Variants of a minibinder against a Brochothrix N-acetyltransferase

Our target was an N-acetyltransferase from Brochothrix.

Target sequence: MCFKRSSMNIREIEAEAFKQIHQNYVMTMFPRNEIRRYSGLKKLMKRGCYFVWILEKAGELIGFAAVLRDPKQNIGILDLFAILPKHQQDGYGSYFLQRLHKEENLPNLLIECEYPTDESKQKRIDFYEKNGAQRSPYDWRSFGVKYEVLYLTKDEMSRDDKIVERITDVYALTLPPLLIRLLTHLKKRS

Starting binder sequence: MPDYSPADRRLIEWARREVLQGFEFLMSARKKARVHRRVYELLAARVGPAAGRREADDIMRELRQ

Co-folded model of the target and the binder:
């Protein structure tokens, strides 16, 4: 019995391949208010600010992940992370995230998790904590939606929750300063 | 056409550029409506409710094109 993790392949994809994933999966798997337009993401990919990976098993797509990365700092937002529905509940999510974190030389990651008002939202937070992310004492509002911000760092020296204060620097890749001021708010809980 | 001060003209044009730059990433009517409301609030505080509504509506109409 050859084992599923030893047959897995993770690879970075370019903008043209991501167009198919965006059209076929992002547009259908995510709420409309969480989706960024492909045309803007393509520009960010060409500028080296947005990176996309896929997880495959024997050529079959299992999942995808995207990181919005500040080119001036070793920090990013995990913008997309998904396992296709027919492949969920098989441990692929944990495997994919752990391999991305350790092997793909990702930046320190910020993870927006909608404030957990139900079990589904709490389960998402639990998933990231189980895989090494830490909750922070910050409330983040973006376009009127309240999030907890988790962070996943590569080393012990970066395990300071103040890294979460960089979230607006990463948002600046997609929003100009006035819109950030009008539409986002970061507040540290007392 | 309203006779805005130079400072108010700069604010309106700045808001227009900010919104149009952000459009590349906005997909949802909910996010666009929130941008519309916040831009209106910003402009109305400077040029009054009627002019602020007109200018915010003009900016958002350009976004839809």
């Amino acid at each position: 019995m050859c084992f599923k993790r030893s047959s897995m392949n993770i690879r970075e994809i370019e903008a043209e391949a991501f167009k198919q994933i965006h059209q076929n999966y992002v547009m259908t798997m995510f709420p409309r208010n969480e989706i960024r337009r492909y045309s803007g993401l393509k520009k960010l990919m060409k500028r080296g600010c947005y990176f996309v990976w896929i997880l495959e098993k024997a050529g079959e797509l299992i999942g995808f992940a995207a990181v919005l990365r500040d080119p001036k700092q070793n920090i990013g937002i995990l913008d997309l992370f998904a396992i296709l529905p027919k492949h969920q509940q098989d441990g692929y999510g944990s495997y994919f995230l752990q391999r991305l974190h350790k092997e793909e030389n990702l930046p320190n990651l910020l993870i927006e998790c909608e404030y957990p008002t139900d079990e589904s939202k709490q389960k998402r937070i639990d998933f990231y904590e189980k895989n090494g992310a830490q909750r922070s004492p910050y409330d983040w509002r973006s376009f009127g939606v309240k999030y907890e911000v988790l962070y996943l760092t590569k080393d012990e020296m970066s395990r300071d929750d103040k890294i979460v204060e960089r979230i607006t620097d990463v948002y600046a890749l997609t929003l100009p300063p006035l819109l950030i001021r009008l539409l986002t708010h970061l507040k540290k809980r007392s | 056409m309203p006779d805005y001060s130079p400072a108010d003209r700069r604010l309106i044009e700045w808001a227009r550029r900010e919104v149009l730059q952000g459009f590349e990433f906005l997909m949802s009517a909910r996010k666009k409506a929130r941008v519309h409301r916040r831009v209106y609030e910003l402009l109305a505080a400077r040029v009054g409710p009627a002019a602020g509504r007109r200018e915010a509506d003009d900016i958002m109409r350009e976004l839809r094109q």

All structures and shifts in binding were computed predictions, and none was checked by experiment.

1. Binding with V19M was predicted to worsen. In the parent sequence, V19 sat on the binder's first helix and only grazed target L179. With the longer methionine, the complex could not be modelled reliably, so there were no new contacts to explain the loss. Valine stayed.

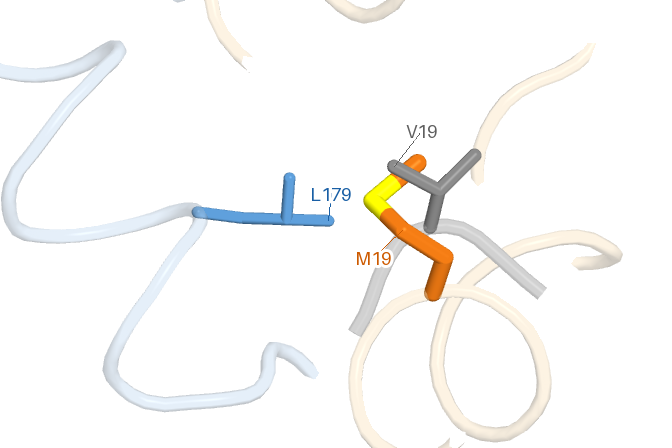
The binder's V19M change beside target L179, with the old side chain in gray, the new one in orange and the target in blue. Throughout, dashed lines are the polar contacts of just the one model drawn; the text counts only contacts that most of the models share.

2. With E18W, the modelled association of binder and target seemed to deteriorate. E18, also on the first helix, had rested against target P176 and L178 and hydrogen-bonded to the backbone of L178. The tryptophan candidate gave no trustworthy structure, but I suspect its ring could not replace glutamate as a hydrogen-bond acceptor. The change was dropped.

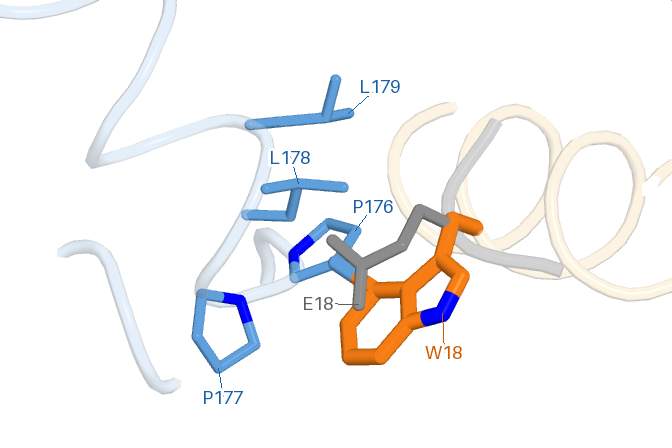
E18W on the binder, with target P176, P177, L178 and L179.

3. Set against the parent sequence, the L26K+S28T candidate ranked lower for predicted binding. Both positions lay in the loop after the binder's first helix, where L26 had touched target F143, and S28 had met target R32 and N33. The new binder's placement was uncertain, and I couldn't assign the loss to either change alone. Neither was kept.

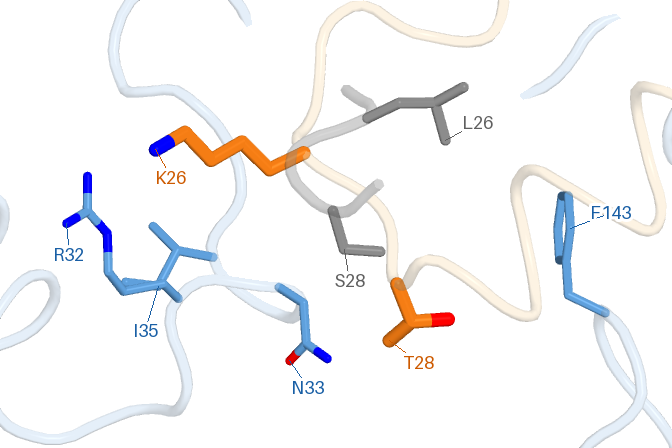
L26K+S28T on the binder, with target R32, N33, I35 and F143.

4. I'd call E18L a predicted loser for binding the target. Leucine might have suited the nonpolar target residues P176 and L178, but its side chain could not form glutamate's hydrogen bond, and again no reliable arrangement emerged. Two different hydrophobic replacements had now fallen short, suggesting that the polar tip mattered. E18 remained.

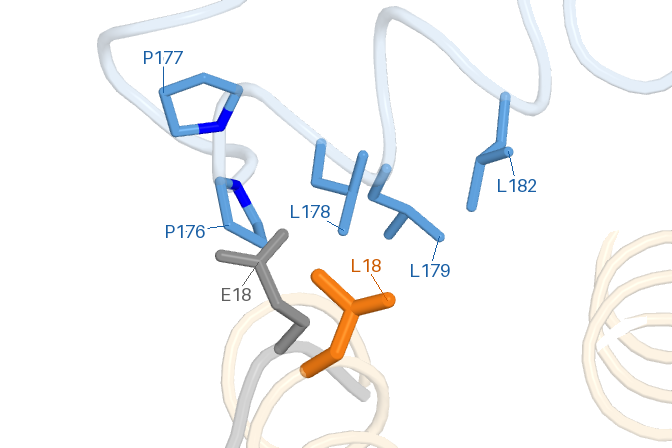
E18L on the binder, with target P176 through L179 and L182.

5. Predicted binding with S28G improved greatly. Serine had pressed against target R32 and N33, whereas glycine hardly reached them. Just beyond this loop position, however, the backbones of binder R30 and K31 gained hydrogen bonds to target N33. My inference is that glycine, small and flexible, let the start of the second helix settle against the target. That would also fit the earlier loss with the bulkier threonine, although that change came paired. This candidate became the parent sequence.

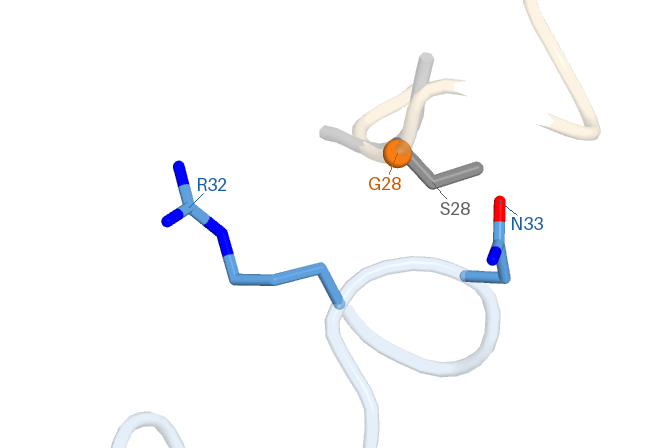
S28G on the binder, with target R32 and N33.

6. With R34Y, the computed association seemed to improve. Arginine, on the binder's second helix, had lain against target F143 and G144. Tyrosine kept both and also reached target L183. Elsewhere, binder L42 replaced R38 in touching target L182, and binder F23 lost a backbone hydrogen bond to target R37. A large uncharged side chain probably suited this mostly nonpolar patch better, and Y34 was carried forward.

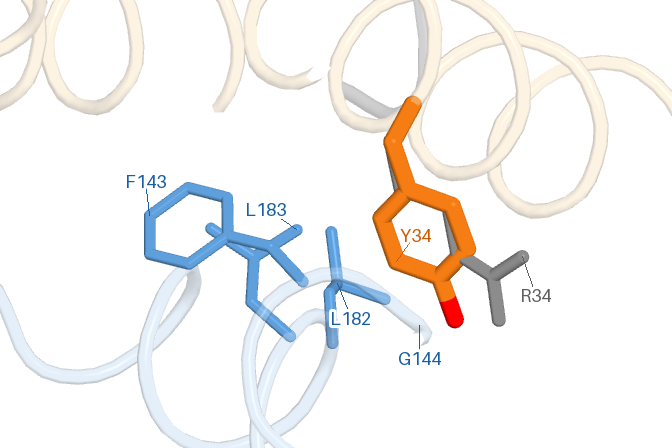
R34Y on the binder, with target F143, G144, L182 and L183.

7. Compared with the parent sequence, F25E ranked far lower for predicted binding. At the end of the first helix, F25 had nestled against target G40, L44 and T174, its backbone bonded to that of target R37. Glutamate instead formed a salt bridge with target R36 and touched T174 and L175. Binder E24 gained hydrogen bonds to target S39 and G40, but binder R30 and K31 lost their backbone bonds to target N33. The new polar contacts apparently could not make up for those bonds and the lost hydrophobic packing, so F25 stayed.

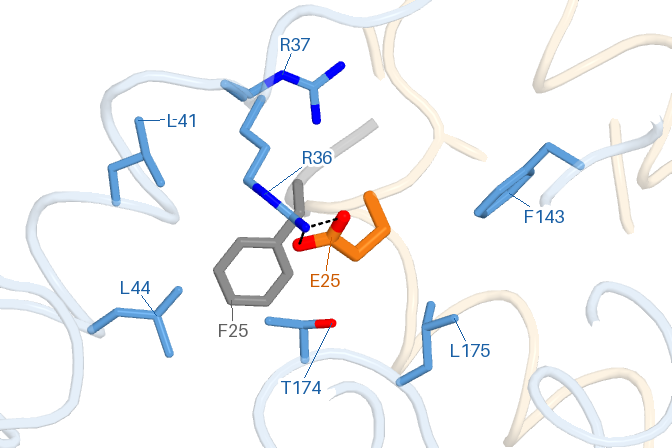
F25E on the binder, with target residues including R36, R37, L44, T174 and L175.

8. I'd count M27Y+Y34E as a loss for predicted binding. In the binder's loop, tyrosine kept methionine's contacts with the target's own M27, R32, I35 and R37, but lost R36. Glutamate at binder position 34 lost target G144 and put a charge beside target F143 and L183. Binder R30 also gave up its backbone bond to target N33. Either a rigid ring in the loop or an acid on the nonpolar patch could have been responsible. Both changes were discarded.

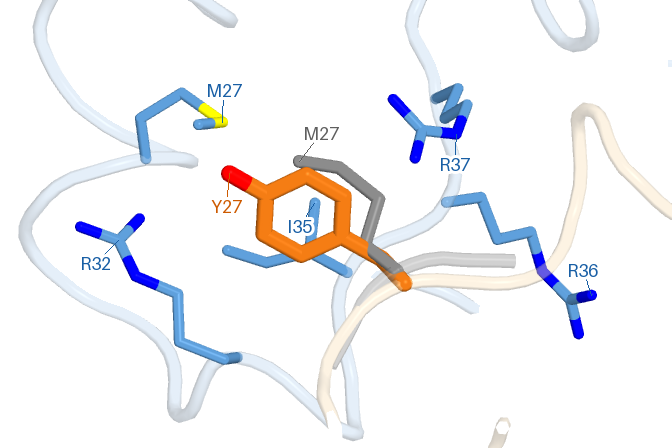
M27Y on the binder, with target M27, R32, I35, R36 and R37.

9. Binding with G22F+L26Y was predicted to hold about level. G22, on the first helix, had only skimmed the target, while phenylalanine made contact with target F143, L175 and L179. In the binder's loop, Y26 kept leucine's contacts, hydrogen-bonded to target R36 and T174, and leaned on T174 and L175. Binder M27 lost touch with target R36. The added contacts brought no clear net benefit, and the parent sequence stood.

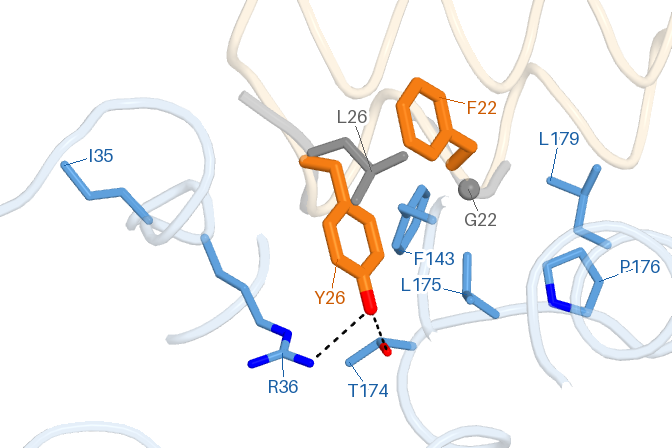
G22F+L26Y on the binder, with target residues including R36, F143, T174, L175 and L179.

10. With F23A+R30Y, the modelled association seemed to hold. On the first helix, alanine gave up only a glancing contact with target R37. On the second, tyrosine retained a hydrogen bond to the backbone of target F143 and lay against N33, F143 and V145, but the backbone bond to N33 disappeared. Binder F25 and L26 also lost backbone bonds to target R37, while binder E24 gained bonds to target S39 and G40. Gains and losses may have cancelled, and neither change was adopted.

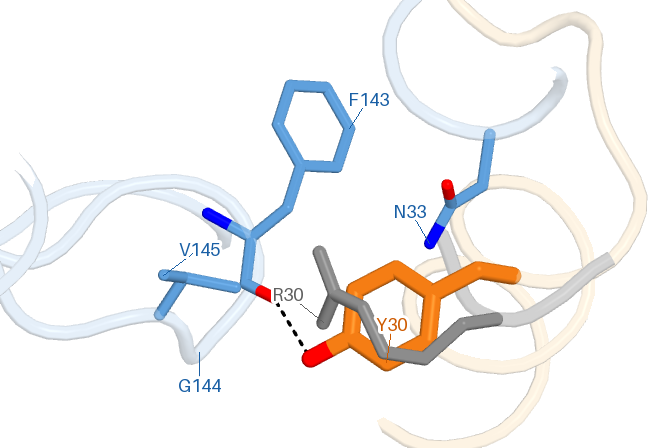
R30Y on the binder, with target N33, F143, G144 and V145.

11. Benchmarked against the parent sequence, W14R+R37E ranked higher for predicted binding. Arginine at position 14 of the first helix touched target L178, as tryptophan had. Binder position 37, on the second helix, had no lasting target contact before or after, and binder M27 lost its contact with target R36. These contacts did not explain the gain. Both changes entered the parent sequence.

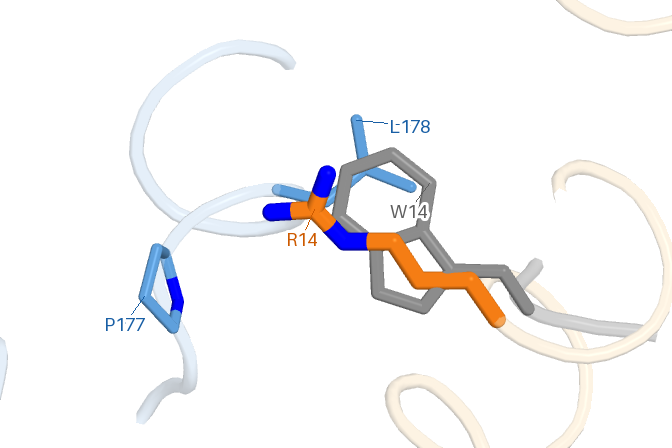
W14R on the binder, with target P177 and L178.

12. I'd call the reversal R14W a loser for predicted binding. Both side chains rested on target L178, and binder E24 added a contact with target G40, so the structure offered no obvious cause. In this background, with binder E37 present, arginine was the preferred residue, and the parent sequence was unchanged.

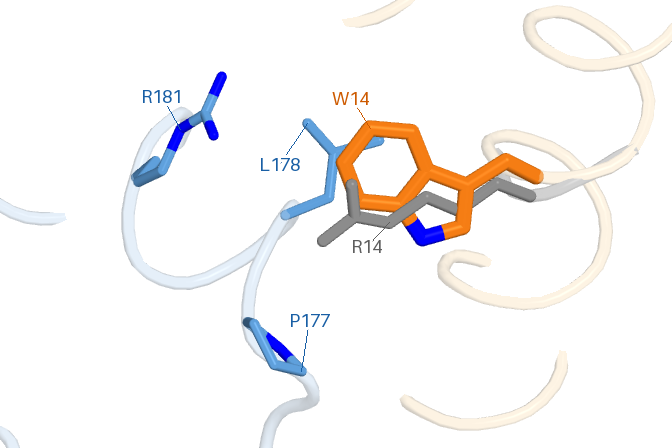
R14W on the binder, with target P177, L178 and R181.

13. Binding with R14W+L63A was predicted to improve. Binder position 14 again touched target L178, while position 63, on the third helix, had no persistent target contact with either side chain. Binder E18 gained contact with target P177, and binder F25 and M27 with target R36. Since R14W alone had ranked lower against the same parent sequence, the benefit pointed to L63A, perhaps through a shift in how the binder's helices fitted together. Both changes were carried forward.

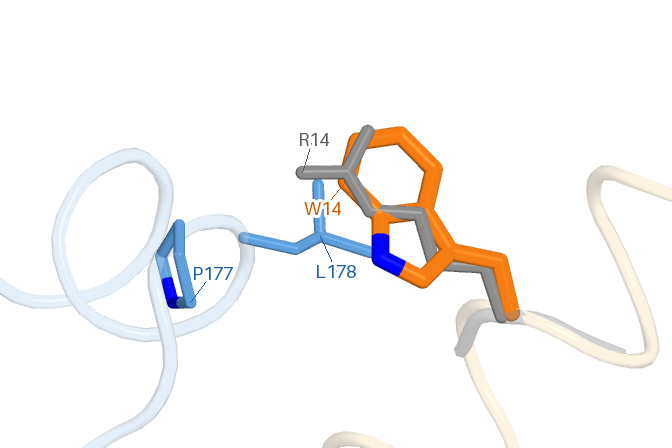
R14W on the binder, with target P177 and L178.

14. With W14V+Y34M, the computed association seemed much the same. The smaller valine scarcely reached target L178, and methionine kept target F143 and G144 but lost L183. Several neighboring contacts shifted too, including the loss of binder V35's contact with target F143. This suggested that neither aromatic ring was essential, although the pairing could have hidden opposing effects. The parent sequence was retained.

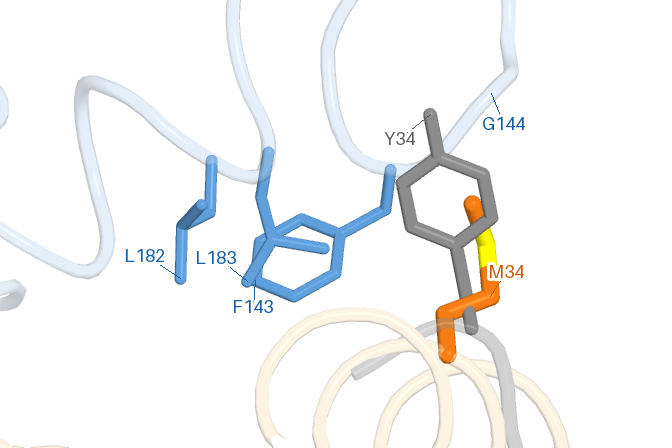
Y34M on the binder, with target F143, G144, L182 and L183.

15. Next to the parent sequence, E24Q ranked about equally for predicted binding. Glutamate on the first helix had formed a salt bridge with target K43, and glutamine replaced it with a hydrogen bond. A neutral polar partner seemed sufficient for that lysine, but with no clear gain, E24 stayed.

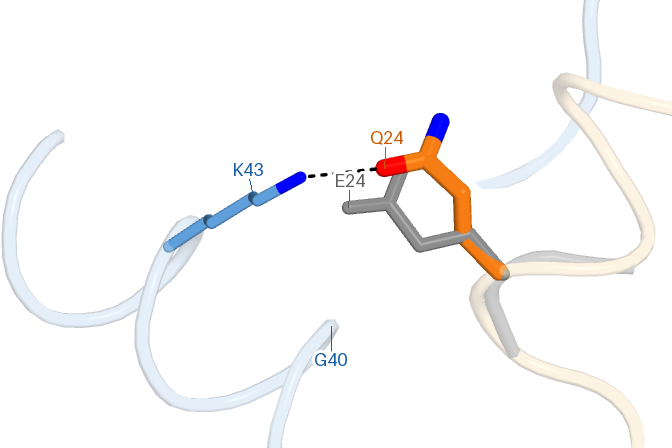
E24Q on the binder, with target G40 and K43.

The best design overall was candidate 13, which differed from the start by S28G+R34Y+R37E+L63A. It ranked far above the starting binder for predicted binding, and its interface was modelled with confidence.

Final binder sequence: MPDYSPADRRLIEWARREVLQGFEFLMGARKKAYVHERVYELLAARVGPAAGRREADDIMREARQ

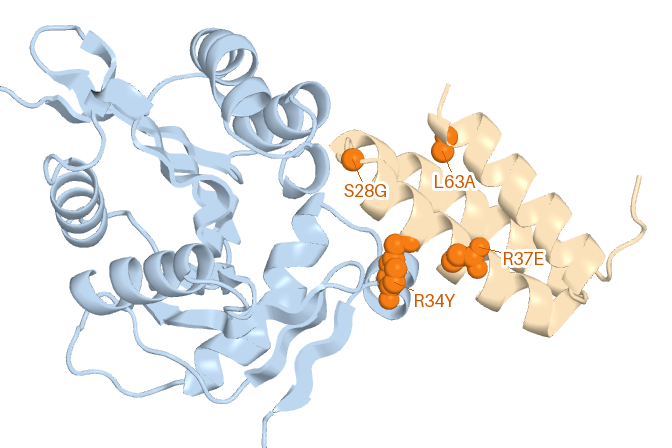
The whole final complex, with the target in pale blue, the binder in pale orange and the side chains that differ from the start as orange spheres.

So what did this target want from a binder? On the first helix, the predictions favored E18, hydrogen-bonded to the backbone of target L178 and L179, and the hydrophobic ring of F25 against target G40, L41, L44 and T174. Either glutamate or glutamine at binder position 24 served target K43. In the loop, they strongly favored glycine at 28, which went with backbone bonds from binder R30 and K31 to target N33. Beside it, the binder's nonpolar L26 covered target F143, and its M27 covered target I35 through R37. On the second helix, they favored a large uncharged side chain at 34 against target F143 and G144. Away from the interface, binder A63 appeared to help, while the separate contribution of E37 remained unresolved.

The predictions argued most strongly against glutamate at binder position 25, and also against hydrophobic replacements at 18 and methionine at 19. L26K+S28T and M27Y+Y34E were disfavored as pairs. Simply adding contacts was no guarantee of better predicted binding.